Side-chain replacements in a minibinder against a YcfA-like protein

The target is a YcfA-like protein, with the sequence: MSRLPTLSGRELVSILQRLGYAVVRQRGSHMRLRHPTDPSRKPTTVPDHRELKPGTLHAILRDAALTVEQLREML

The starting binder is: EETLRDVLRRFLRKRKESKLSDEDFLEDFLDELSLLYMLVERRLEEGGGEEEERELDEIDEITEFVKQNLDSKEKVAEFIERKFLQ

In silico complex, binder last:
């Protein structure tokens, strides 16, 4: 839990899409994603940055009900 | 809790004190902007309106300028002061 992987916004979008998320809109650098069927996976927004910083990454993982360990397994 | 103007004023102050490279400092600022974007977006979806829409546009405009100028925190500061403060 103490060490976050380094990844881009686009890499995280790809991972979220593998979990069933869909990109439903984009506003500038910000991509909005929704999961159509799983209520535990809340809507979230992923910035199109080369490297997601810890605060942003944690917020997205919390929305998606995804642990750091689960994220690492999908990289 | 925090407004866009609060975030921008903190950026201006912190840039004078920071020992980070301009790129590292600006990447930290991008993170702050993204977190604020997510907060305002939630407010918009929970019953917000024109004010929230305008704020998202402003955050996005600043975000894009920062991404185009990662090599110069002073250029970003000048942009912010000219367009969003005063």
């Amino acid at each position: 839990m103490s060490r976050l992987p380094t990844l881009s916004g686009r890499e995280l979008v790809s991972i979220l899409q593998r979990l069933g998320y869909a990109v439903v809109r984009q506003r500038g650098s910000h991509m909005r994603l929704r999961h159509p069927t799983d209520p535990s996976r809340k809507p979230t927004t992923v910035p199109d940055h080369r490297e997601l910083k810890p605060g942003t990454l944690h917020a997205i993982l919390r929305d998606a009900a995804l642990t750091v360990e689960q994220l690492r397994e999908m990289l | 809790e925090e407004t866009l103007r609060d975030v921008l004023r903190r950026f201006l102050r912190k840039r004078k004190e920071s020992k980070l490279s301009d790129e590292d400092f600006l990447e930290d600022f991008l993170d702050e902007l993204s977190l604020l974007y997510m907060l305002v977006e939630r407010r918009l979806e929970e019953g917000g309106g024109e004010e929230e829409e305008r704020e998202l546009d402003e955050i996005d405009e600043i975000t894009e300028f920062v991404k185009q100028n990662l090599d110069s925190k002073e250029k970003v500061a000048e942009f912010i002061e000219r367009k969003f403060l005063q």

All structures and binding effects here are computed predictions, not experimental findings.

We begin with D57->L in the binder's third helix, where the aspartate forms a salt bridge with target R27. The replacement seems to diminish predicted affinity. Leucine finds no steady partner, and the neighboring bridge from binder E53 to R27 also disappears, suggesting that this arginine needs acidic partners. The starting sequence remains the working design.

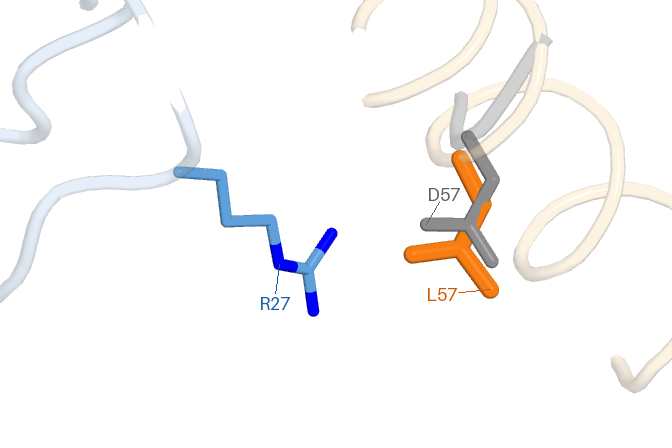
D57->L beside target R27, with the old side chain in gray, the new one in orange and target residues in blue. Only one of the repeated predictions is pictured each time, with dashes for its possible hydrogen bonds; a bond that most other predictions lack is treated as absent in the text.

Next is L35->P in the second helix, where the leucine rests against target G55. In the model, this replacement strongly disfavors binding, and no reliable complex emerges. Proline lacks the backbone NH that a helix needs for hydrogen bonding, so it probably distorts the helix carrying much of the interface.

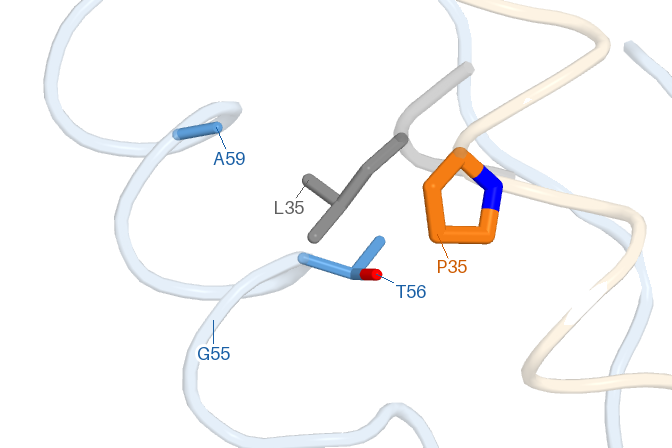
L35->P near target G55, T56 and A59.

L35->F + Y37->W enlarges both that leucine and the binder tyrosine lying against target R27, H30 and T45. The predicted call is much worse, with no dependable binding arrangement. Either larger ring may crowd the interface, but the pair does not tell us which.

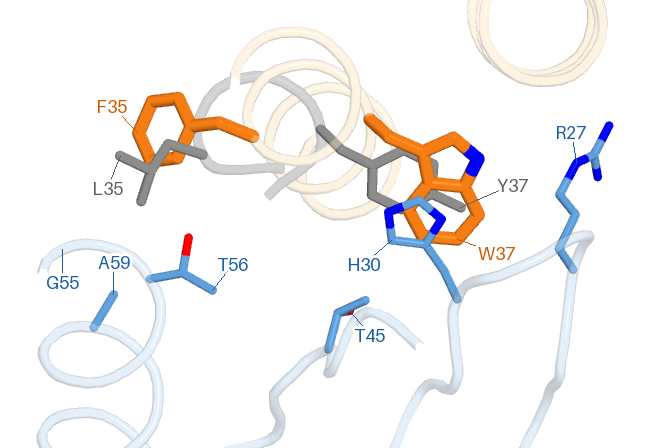
L35->F + Y37->W with target R27, H30, T45, G55, T56 and A59.

R42->F + E45->Q alters the second helix farther along, where R42 only grazes target D63 and E45 forms salt bridges with target R25 and R32. Once both are made, the binder is expected to grip the target far more loosely than the working design does. The model cannot place it with confidence. Losing the negative charge is a plausible cause, though the phenylalanine could contribute.

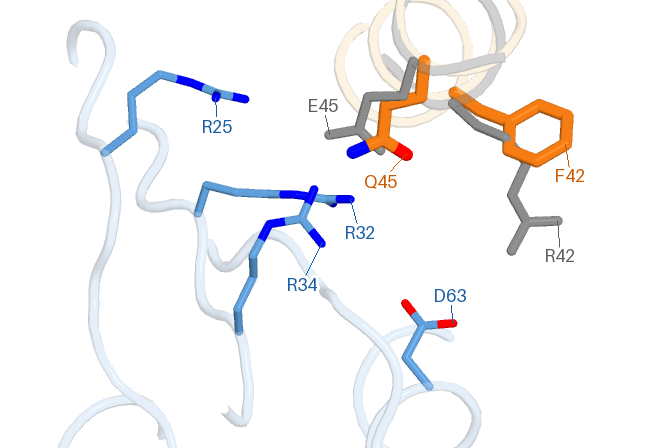
R42->F + E45->Q with target R25, R32, R34 and D63.

E45->K changes only the glutamate that pairs with target R25 and R32. It seems to diminish predicted affinity sharply, again leaving no trustworthy complex. Lysine brings positive charge to a cluster of arginines, and together with the previous mutant this suggests that position 45 needs an acid.

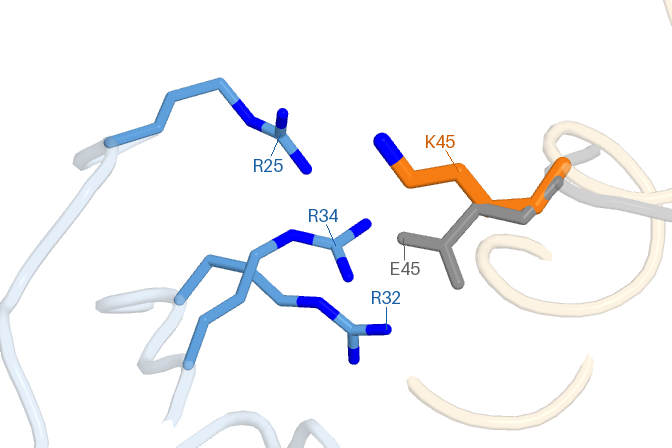
E45->K facing target R25, R32 and R34.

Y37->E + E53->D replaces the tyrosine against target R27, H30 and T45 and shortens a glutamate bridged to R27. The pair strongly disfavors modelled binding, and the binder's position becomes uncertain. Extra negative charge may be a poor substitute for a broad ring, or the aspartate may fall short of R27.

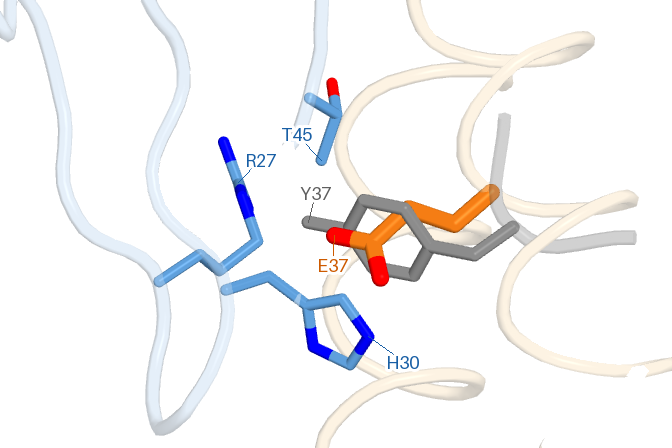
Y37->E, part of this mutant, with target R27, H30 and T45.

E27->V + Y37->R changes the same tyrosine along with a second-helix glutamate that bridges to target K53. The prediction is much worse, with no credible bound structure. Arginine beside target R27 may be repelled, and valine cannot form a salt bridge, but their effects are not separated.

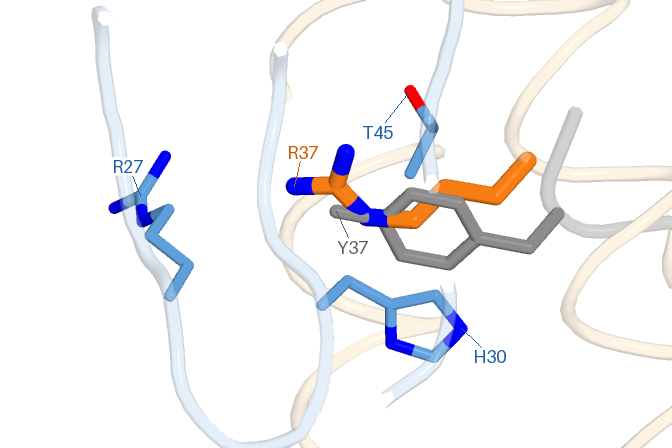
Y37->R, part of this mutant, with target R27, H30 and T45.

S34->A removes a hydroxyl from the second helix, where the serine touches target P47 and hydrogen-bonds to target H49. With it, the binder is predicted to grip more tightly than the working design does. Alanine sits against target P47 and T56, while binder Y37 gains a hydrogen bond to target R27 and binder D60 engages target H30. A small, nonpolar, helix-favoring residue probably lets the surfaces settle together, outweighing the lost hydrogen bond. This mutant becomes the working design.

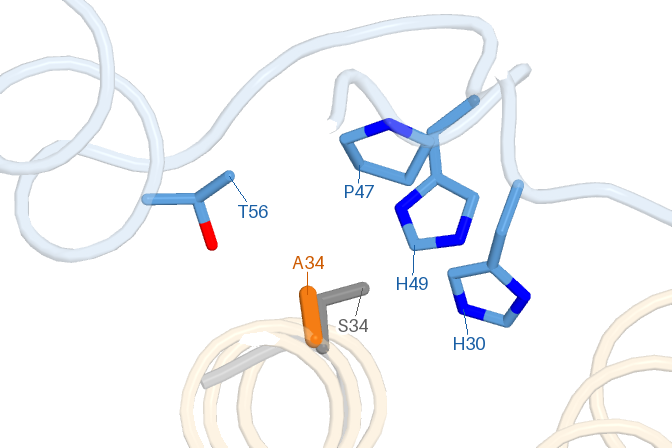
S34->A among target H30, P47, H49 and T56.

In the working design, binder E27 bridges to target R50 and leans on K53, while binder E46 has no lasting target contact. E27->M + E46->A seems to enhance predicted affinity. Methionine lies against target R50 and E51, and binder D28 picks up a salt bridge to K53, although the Y37 hydrogen bond to target R27 is lost. Methionine may fit this loop well, or alanine, still out of contact, may steady the helix. Both replacements are carried forward.

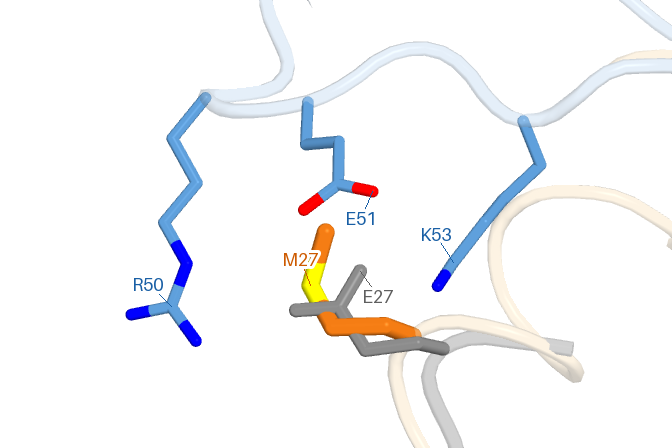
E27->M, part of this mutant, with target R50, E51 and K53.

Y37->H changes only the tyrosine spanning target R27, H30 and T45. It strongly disfavors binding in the model. Histidine reaches just H30, and binder D31 and E41 lose some of their polar contacts. Since mutants containing tryptophan, glutamate or arginine here also fare poorly, tyrosine's particular size and shape probably matter.

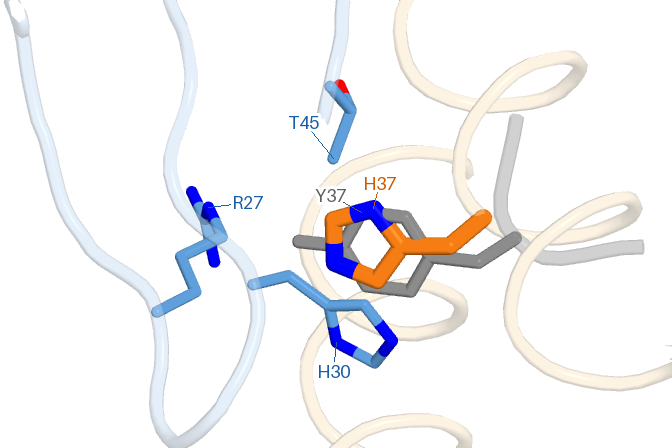
Y37->H with target R27, H30 and T45.

Y37->R + K67->R combines a replacement of that tyrosine with one in the third helix, where the lysine hydrogen-bonds to target S29 and the D48 backbone and touches H49. The computed call is much worse, and no reliable complex forms. Losing the tyrosine could be enough, so we learn little about arginine at 67.

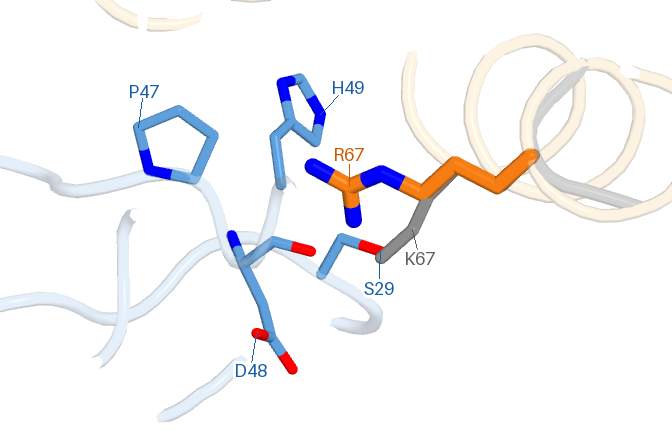
K67->R, part of this mutant, laid onto the earlier design's pose beside target S29, P47, D48 and H49.

E41->D shortens a second-helix glutamate that lies along target R32, forms a salt bridge with it and hydrogen-bonds to target T45. The resulting binder is expected to hold the target far more loosely than the working design does. Yet aspartate keeps those interactions and adds a bridge to target R25, while binder L35 leaves target G55. The contacts do not readily explain so large a drop, though reaching with a shorter side chain may pull the helix out of place.

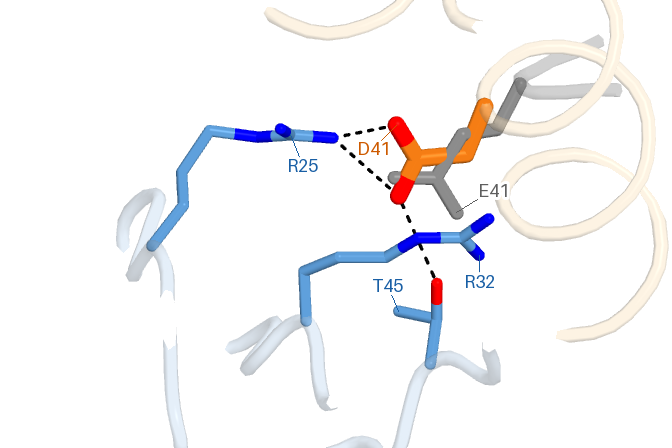
E41->D with target R25, R32 and T45.

L30->Y enlarges a second-helix leucine that touches target H49. It seems to reduce predicted affinity greatly. Tyrosine still touches H49 and binder Y37 regains its hydrogen bond, but binder L35 and D60 lose their packing against target G55 and R27, respectively. The bulkier ring may shift how the binder sits.

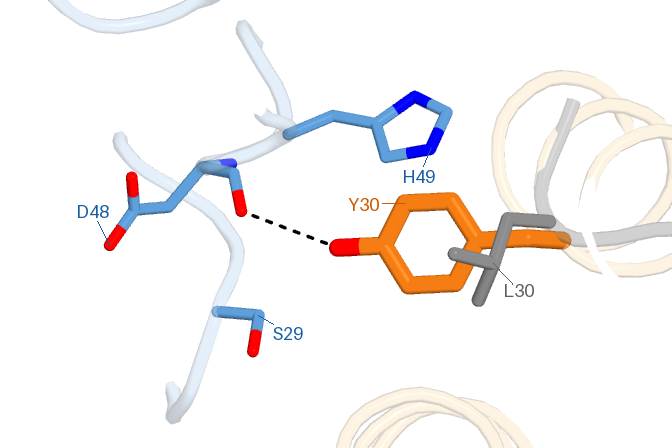
L30->Y near target S29, D48 and H49.

D28->N + E41->Q turns two binder acids into amides, the first bridged to target K53 and the second engaging target R32 and T45. The pair is predicted to favor binding. Asparagine only brushes K53, and glutamine lies against R32 without the salt bridge or the T45 hydrogen bond. Binder E45 loses its bridge to target R25, while Y37 hydrogen-bonds to target R27 again and D60 meets target G28. Given the aspartate result, length may matter more than charge at 41, but neither replacement can take the credit alone. Both join the working design.

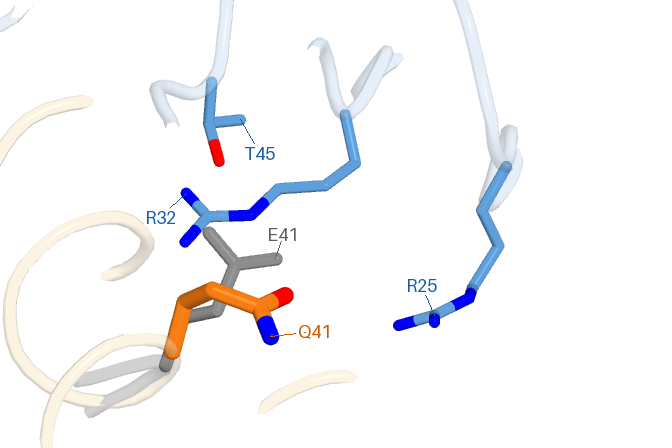
E41->Q, part of this mutant, with target R25, R32 and T45.

K67->E reverses the charge of the binder lysine that contacts target S29, D48 and H49. The prediction comes out much worse. Glutamate hydrogen-bonds only to H49, and binder A34 and D60 lose their packing against target P47 and R27, respectively. A carboxylate cannot donate hydrogen bonds as lysine does, and target D48 may repel it.

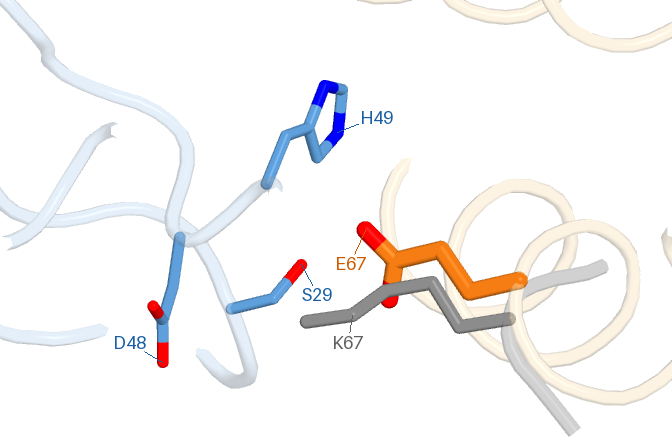
K67->E with target S29, D48 and H49.

D31->H + E64->D alters both binding helices. Binder D31 touches target K53 and hydrogen-bonds to the side chain and backbone of T56, and binder E64 makes the same kinds of hydrogen bond to target S29. Once both are replaced, the modelled grip is far looser than the working design's, with no convincing complex. Such bonds depend on precise geometry, which either the ring or the shorter acid could upset.

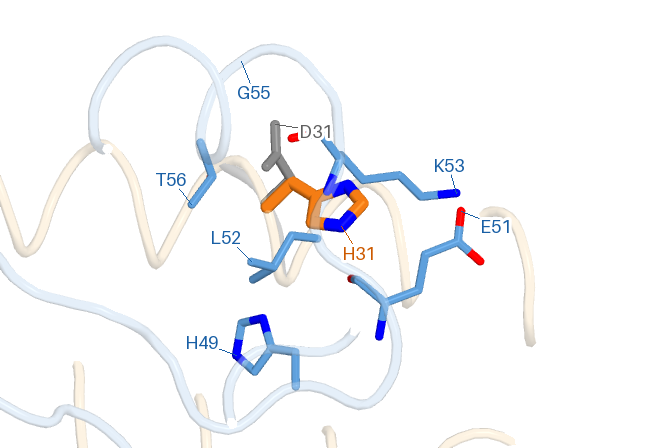
D31->H, part of this mutant, laid onto the earlier design's pose with target H49, E51, L52, K53, G55 and T56.

The best design overall carries E27->M + D28->N + S34->A + E41->Q + E46->A. It is predicted to bind far better than the start, with a confidently modelled interface.

Its sequence is: EETLRDVLRRFLRKRKESKLSDEDFLMNFLDELALLYMLVQRRLEAGGGEEEERELDEIDEITEFVKQNLDSKEKVAEFIERKFLQ

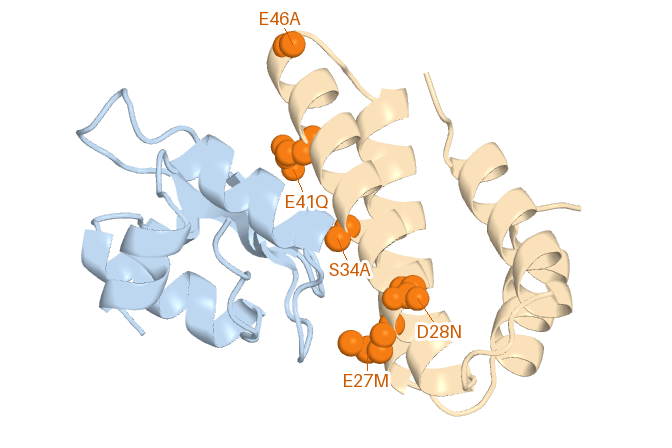
The whole final complex, with the target in pale blue, the binder in pale orange and side chains that differ from the start as orange spheres.

The predictions favor a binder that meets this target's arginines with well-placed acids: E45 for target R32 and R34, and D57, alongside E53, for target R27. Between these groups they favor tyrosine at 37, covering target R27, H30 and T45. Nonpolar positions need modest sizes, with alanine at 34 against target P47 and leucines at 30 and 35 against target H49 and G55, while M38 covers target A59 and I60.

Lysine at 67 is favored for the target's S29 and D48. Binder D31, D60 and E64 supply hydrogen bonds to target T56, H30 and S29 and look worth keeping, although none is tested alone. Not every salt bridge is needed, since methionine at 27, asparagine at 28 and glutamine at 41 each appear in a pair with better predicted binding.

The models argue against proline within the binding helix, charge reversal at 45 or 67, leucine in place of the acid at 57, aspartate at 41, added bulk at 30 and every tested substitute for Y37.